# Side-chain swaps in a minibinder against a DinB superfamily protein

The starting design was an 88-residue, three-helix minibinder modelled against a DinB superfamily protein from Planctomycetota, possibly a single domain of it.

Target: MNVRAALKGQYRSALAMLRRAIEPCPPELWDGGGYPTPFWRVAYHTLYFADLYLQPTLASFKPWELHRDDYHDLPWPPGSGPAITDPYTPAQLLEYWARVNDLIDAAVDRLDLDAPESGIPWHQSMPKLEHQLHNIRHIQHHAAMLSGRLRLAGEAEVEWVRSK

Starting design: GIDEDIQEAKEEIEYAEEEIKILEEKLKNSTDSEDKKKLRFELRAYKQWRKYNKIQLKMLKDLKNSGLSPEEIEEIAEEIVDEKEELF

Here is the predicted structure of the unmutated complex.
Amino acid sequence: MNVRAALKGQYRSALAMLRRAIEPCPPELWDGGGYPTPFWRVAYHTLYFADLYLQPTLASFKPWELHRDDYHDLPWPPGSGPAITDPYTPAQLLEYWARVNDLIDAAVDRLDLDAPESGIPWHQSMPKLEHQLHNIRHIQHHAAMLSGRLRLAGEAEVEWVRSK
Amino acid sequence: GIDEDIQEAKEEIEYAEEEIKILEEKLKNSTDSEDKKKLRFELRAYKQWRKYNKIQLKMLKDLKNSGLSPEEIEEIAEEIVDEKEELF
Repeated sequence: MNVRAALKGQYRSALAMLRRAIEPCPPELWDGGGYPTPFWRVAYHTLYFADLYLQPTLASFKPWELHRDDYHDLPWPPGSGPAITDPYTPAQLLEYWARVNDLIDAAVDRLDLDAPESGIPWHQSMPKLEHQLHNIRHIQHHAAMLSGRLRLAGEAEVEWVRSK
Repeated sequence: GIDEDIQEAKEEIEYAEEEIKILEEKLKNSTDSEDKKKLRFELRAYKQWRKYNKIQLKMLKDLKNSGLSPEEIEEIAEEIVDEKEELF
């Protein structure tokens, strides 16, 4: 079993499930739908951290050129803080999705999977390999939550994506 | 338990505050626009981490002084920690 190939496959599958949530999302659910945190903001948060956690360190991370400060942040508690009035569009987030998806192979190949620390300050004690598993879980967690919103609204069922 | 969670939140706040000071000094002394952009990004990340830990610390301290049973306190403390972890 090649650990890097396994990571790449799981990354691609988790990101594919995120894309399958974004693509069918109707306009009324994109920036609304009765949730404290909008669909687009959860989707952007997920892509942003997927991107960040594929990097060797926080210091080496170059944000997406369309990154807007604080847009990746999920308010805690939910509903706190000011609303964002200029959300990313689905087309913008799908463009970002494609960039993150295209990074997977080179990023996973570049990481020192034997490193004892993640390179991320809030996960400092987590070894690098474990942190990649965390990243995949984090992507899948939010993708499933978004798919759940679509399901509850009667919009779509997002099918499970096997390892790619 | 909750006492360890409180201590951890305090330690993460102190850690973030030290890094913020370092980054603010680097930003003050930087003359390169790309370096400044990178430093502002890192600075914002540590400020967000500090913010979340301060929120967590307040929640945990209020919980500890809530009058709830020790079992309830530990259950709710675990939920608070888990919610923060989902954000990252």

Binder helix 2 lay across the target's Y48, L58, W122 and the loop from D69 to W76. Helix 3 also covered target W76 and led the binder's tail to target H134, H138 and H142, while helix 1 reached target P121 and Q124. All structures and outcomes here were computed, not measured. Each design was compared with the parent sequence, the best one up to that point.

## 1. R44Y+Q48A+L87I

Swapping in R44Y+Q48A+L87I was predicted to weaken binding. Binder Y44 gave up a salt bridge to target D69, though it hydrogen-bonded to D70 and D73, and A48 lost its hydrogen bond to target D70. Binder I87 still packed against target L74 and W76, so the helix 2 losses seemed the likelier cause.

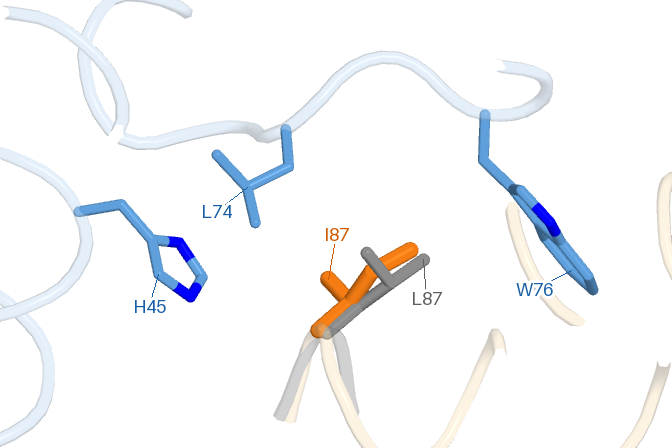
L87I beside target H45, L74 and W76, with the old side chain gray, the new one orange and target residues blue. Throughout, dashed lines are the polar contacts of just the one model drawn; the text follows the consensus of the predictions, so the two can differ.

## 2. F41M+Y52K+E83L

The prediction for F41M+Y52K+E83L was strongly unfavorable. Binder M41 no longer reached target Y48, and L83 could not hydrogen-bond to target W76. Binder K52 formed a salt bridge with target D73 but lost the bond to the L74 backbone.

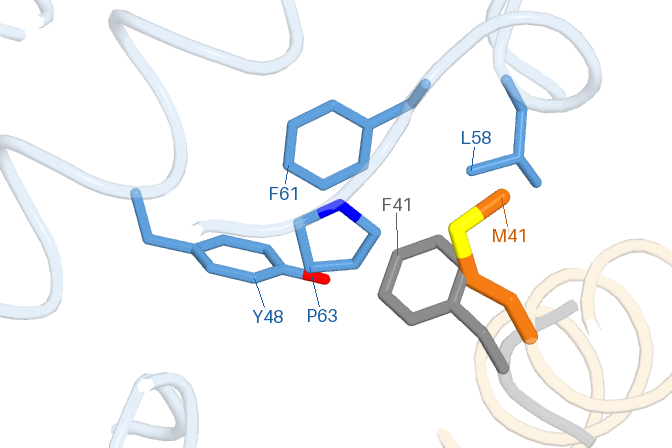
F41M with target Y48, L58, F61 and P63.

## 3. Y15V+Y46N+F88W

The Y15V+Y46N+F88W form was predicted to grip the target less tightly. Binder V15 fell away from target P121 and Q124, and N46 only grazed target L58 and P121. The bulkier binder W88 kept its packing but lost a backbone hydrogen bond to target H134.

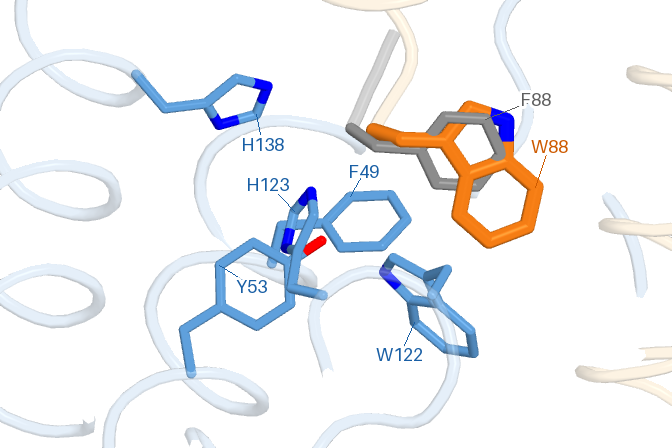
F88W among target F49, Y53, W122, H123 and H138.

## 4. Y15R+E42V+K84D

Swapping in Y15R+E42V+K84D left a much weaker predicted binder. Binder R15 hydrogen-bonded to target P121 and Q124, and V42 moved from target A59 to L58. The short D84 left target W76, as did binder Q56, and binder Y52 lost its hold on target D73 and L74. Loosening along this loop may have outweighed a new salt bridge from binder E85 to target R137.

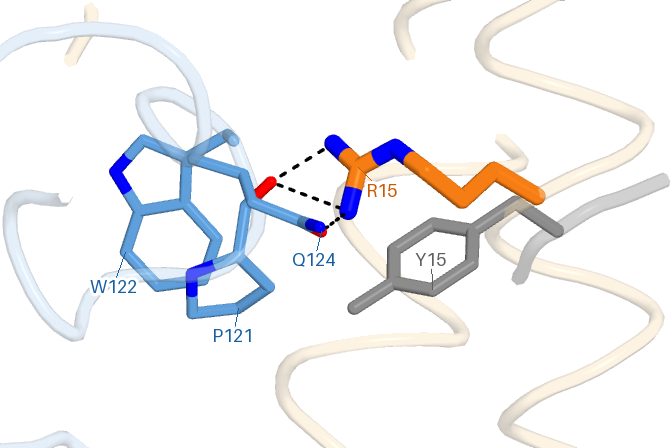
Y15R near target P121, W122 and Q124.

## 5. W49M+I55T+E85D

W49M+I55T+E85D was computed to be favorable. Binder W49 had packed against target W122 alone, whereas M49 also reached P121, perhaps because a flexible chain fitted there better than a rigid ring. Binder T55 stayed on target W76, and position 85 made no steady contact either way. All three swaps entered the parent sequence.

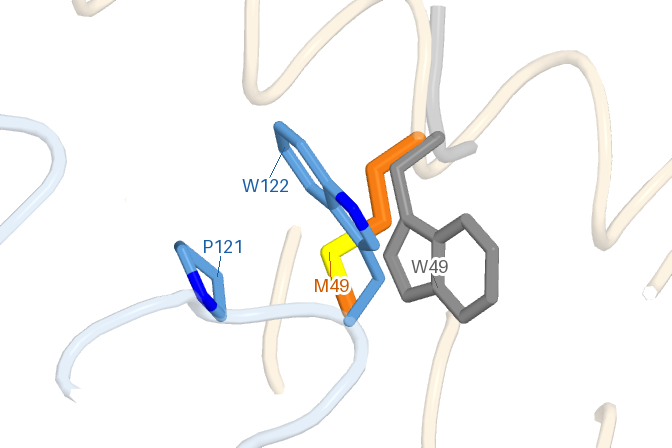
W49M against target P121 and W122.

## 6. Y46F+Y52F+K84S

The Y46F+Y52F+K84S form had a weaker predicted grip. Without a hydroxyl, binder F52 could not bond to the target L74 backbone. Binder F46 kept target P121 but lost L58. Binder S84 still touched target W76, but the hydrogen bond to that residue from binder E83 gave way to one from Q56.

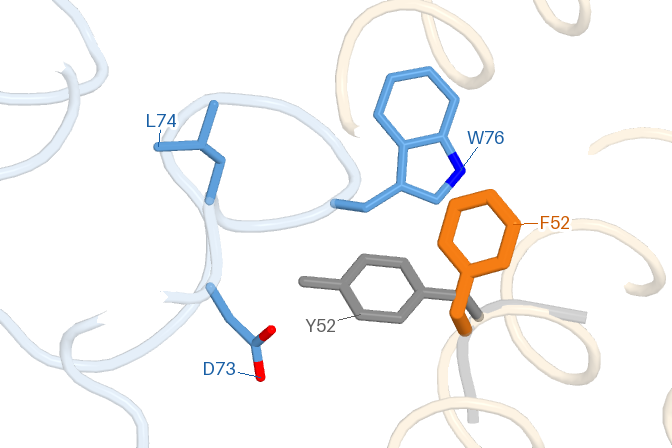
Y52F beside target D73, L74 and W76.

## 7. F41Y+T55F+E83F

Swapping in F41Y+T55F+E83F was predicted to weaken binding greatly. Binder Y41 lost target Y48 and F61, keeping only P63, which suggested a poor fit for the added hydroxyl. Binder F55 and F83 both packed on target W76, but position 83 lost its hydrogen bond and binder Q56 and I80 lost contact there, possibly through crowding.

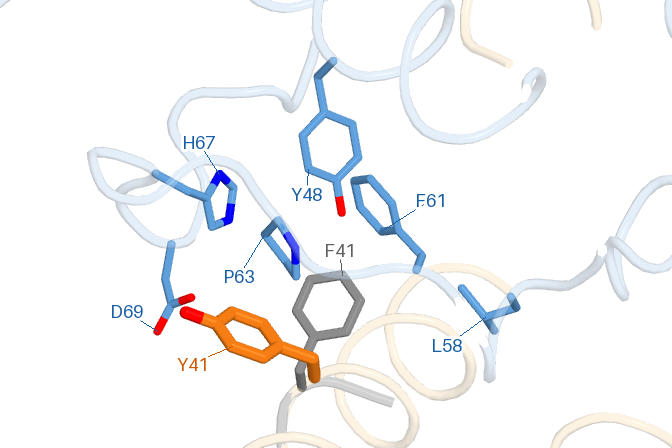
F41Y with target Y48, L58, F61, P63, H67 and D69.

## 8. Q48T+M49Y+Y52F

Q48T+M49Y+Y52F was modelled as highly unfavorable. In the parent sequence, binder Q48 hydrogen-bonded to target D70, H72 and D73, whereas the shorter T48 just brushed D73. Binder Y49 lost target P121, F52 made no steady contact, and the salt bridge from binder R44 to target D70 disappeared.

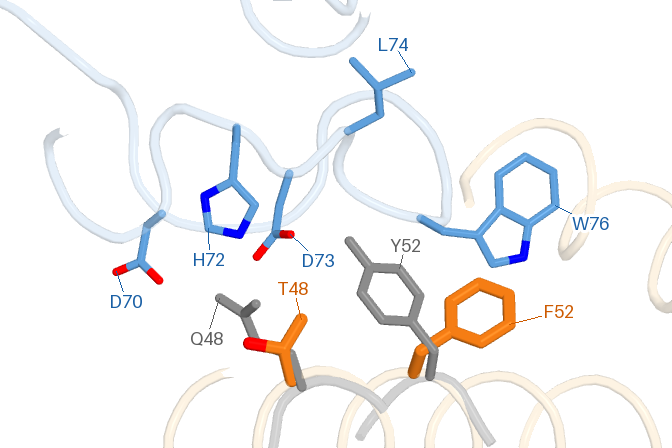
Q48T and Y52F along target D70, H72, D73, L74 and W76.

## 9. A45E+Q48M+Y52H

The A45E+Q48M+Y52H form was predicted to grip more tightly. Binder E45 kept the packing on target L58, added W122 and hydrogen-bonded to target Y48 and H72. Binder M48 traded hydrogen bonds for packing against target F49, D73 and W122, while H52 exchanged its contacts with target L74 and W76 for a hydrogen bond to D73.

The swaps may have worked as a set, with binder positions 45 and 52 taking over the polar role of Q48. All three were carried into the parent sequence.

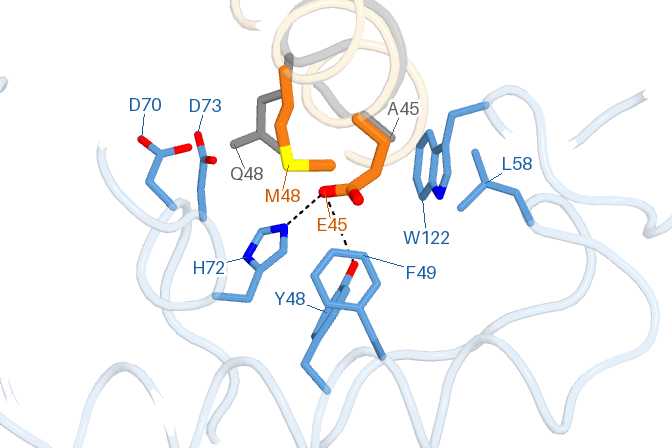
Q48M and A45E among target Y48, F49, L58, D70, H72, D73 and W122.

## 10. E12L+K51Y+T55M

Swapping in E12L+K51Y+T55M sharply reduced predicted binding. Binder Y51 forfeited a salt bridge to target D73, M55 shifted from target W76 to P77, and L12 lost already marginal contacts. Binder E45 and M48 also came off target W122, suggesting that the disturbance spread along helix 2.

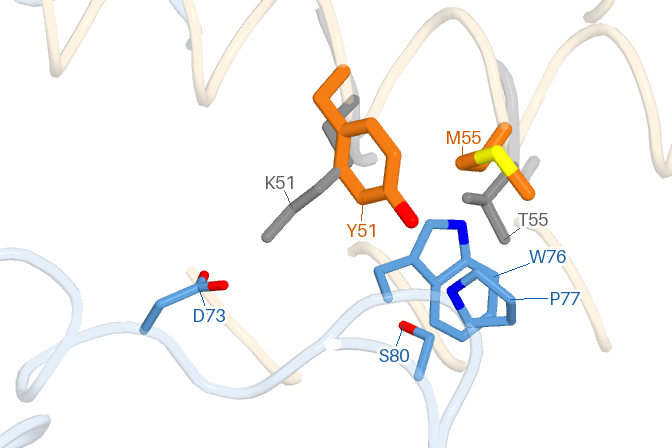
T55M and K51Y near target D73, W76, P77 and S80.

## 11. E42L+E45L+E83F

The computed effect of E42L+E45L+E83F was very unfavorable. Binder L42 moved from target A59 to L58. Binder L45 and F83 still packed, but the hydrogen bonds to target Y48, H72 and W76 were gone. Nonpolar bulk apparently could not replace those bonds.

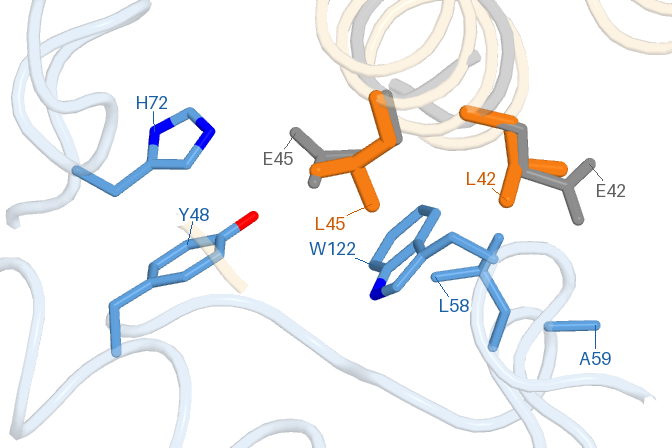
E45L and E42L with target Y48, L58, A59, H72 and W122.

## 12. Y15M+F41L+E83A

The Y15M+F41L+E83A form was expected to hold the target less tightly. Binder M15 kept target P121 but lost Q124. Binder L41, like the methionine and tyrosine before it, missed target Y48, and A83 touched target W76 without hydrogen-bonding to it.

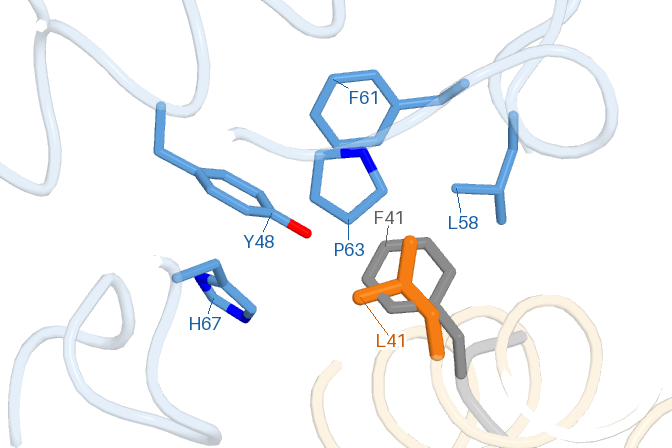
F41L with target Y48, L58, F61, P63 and H67.

## 13. K38E+I80T+K84A

Swapping in K38E+I80T+K84A gave a far weaker predicted binder. Binder K38 had hydrogen-bonded to the target A59 backbone, and E38, which could not donate such a bond, made no steady contact. Binder A84 stayed on target W76, but T80 scarcely reached it and binder Q56 slipped off.

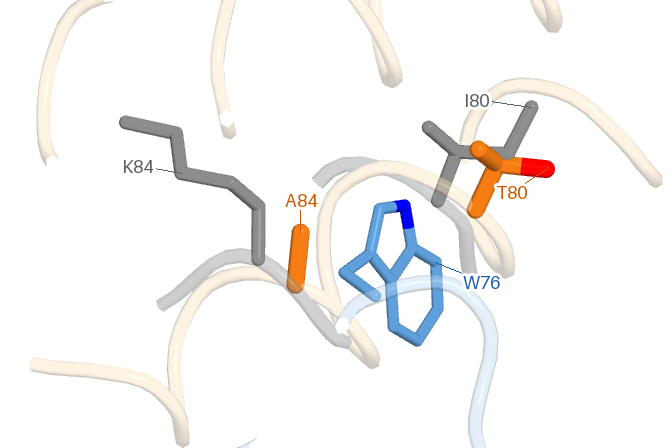
K84A and I80T around target W76.

## 14. Y15F+E45Y+L87M

Y15F+E45Y+L87M was predicted to be severely unfavorable. The binder could not be placed with confidence, so no contacts explained the result. In the parent sequence, binder Y15 had bonded to target Q124, E45 to target Y48 and H72, and L87 had packed on target L74 and W76.

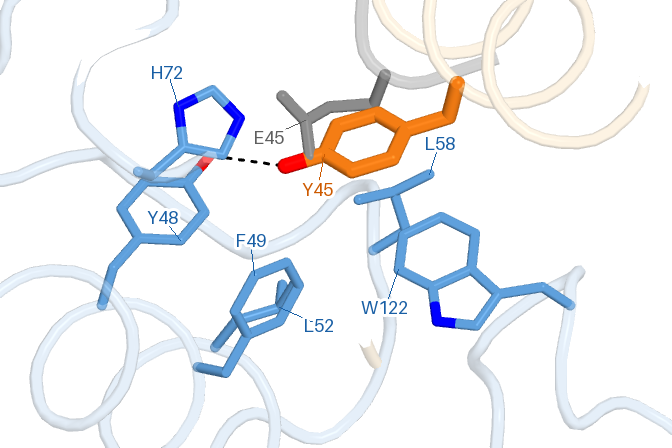
E45Y with target Y48, F49, L52, L58, H72 and W122.

## 15. Y15I+E42V+E86D

The Y15I+E42V+E86D form was predicted to grip about as tightly as the parent sequence, which was retained. Binder I15 lost target P121 and Q124, and V42 left target A59 and only skimmed L58, suggesting that neither position was essential. Binder D86 lost packing on target H142 but preserved the hydrogen bonds to target H138, H141 and H142.

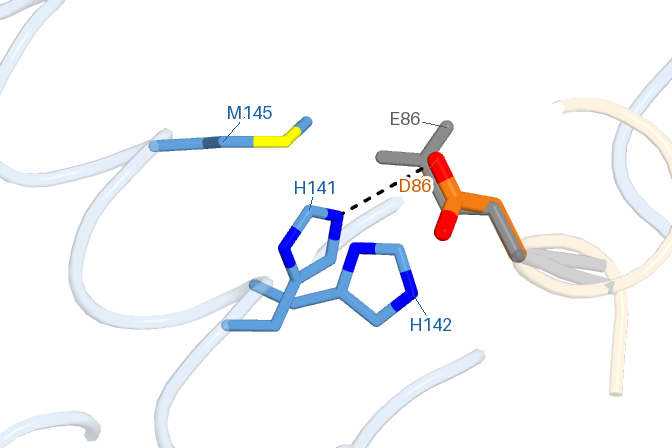
E86D beside target H141, H142 and M145.

## 16. K38F+Y46M+F88H

Swapping in K38F+Y46M+F88H was predicted to leave a much weaker binder. Binder F38 packed on target K62 instead of bonding to the A59 backbone. Binder M46 added target W122, and H88 kept the contacts of F88. However, binder M48 lost target F49 and W122, and M49 lost target P121, perhaps as M46 competed for that surface.

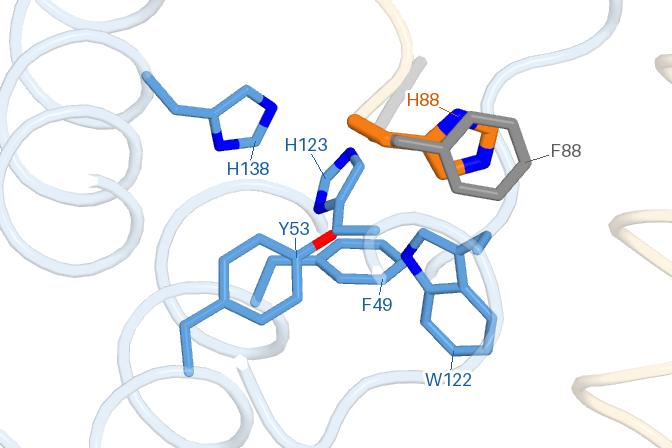
F88H among target F49, Y53, W122, H123 and H138.

## The final design

The best design overall was design 9, which carried A45E+Q48M+W49M+Y52H+I55T+E85D. It had a confidently modelled interface and was predicted to bind far better than the starting design.

Final sequence: GIDEDIQEAKEEIEYAEEEIKILEEKLKNSTDSEDKKKLRFELREYKMMRKHNKTQLKMLKDLKNSGLSPEEIEEIAEEIVDEKDELF

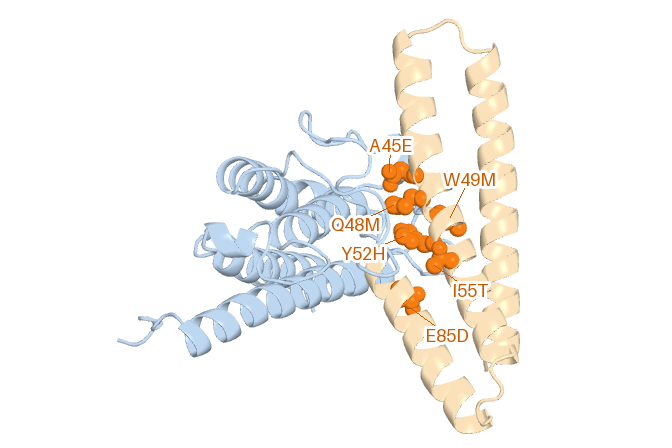
The final complex, with the target pale blue, the binder pale orange and side chains that differ from the start as orange spheres.

## What the target wanted from a binder

Because swaps always came in groups, the preferences at single positions were inferred. Along binder helix 2, the predictions favored phenylalanine at 41 against target Y48, F61 and P63, and flexible methionines at 48 and 49 against target F49, P121 and W122. Around them they favored polar partners: binder K38 for the target A59 backbone, R44 for target D69 and D70, E45 for target Y48 and H72, and K51 and H52 for target D73.

Target W76 was best served by packing from binder T55, Q56, M59, I80, K84 and L87, together with a hydrogen bond from E83. The binder's tail held target H134, H138 and H142 largely through its backbone, with either acid tolerated at 86 and phenylalanine preferred at 88. Binder positions 15 and 42 appeared to have some latitude.

The predictions disfavored nonpolar replacements for binder K38, E45 or E83, bulky side chains at 55, shorter ones at 48, 80 or 84, and every alternative tried for F41 or Y46.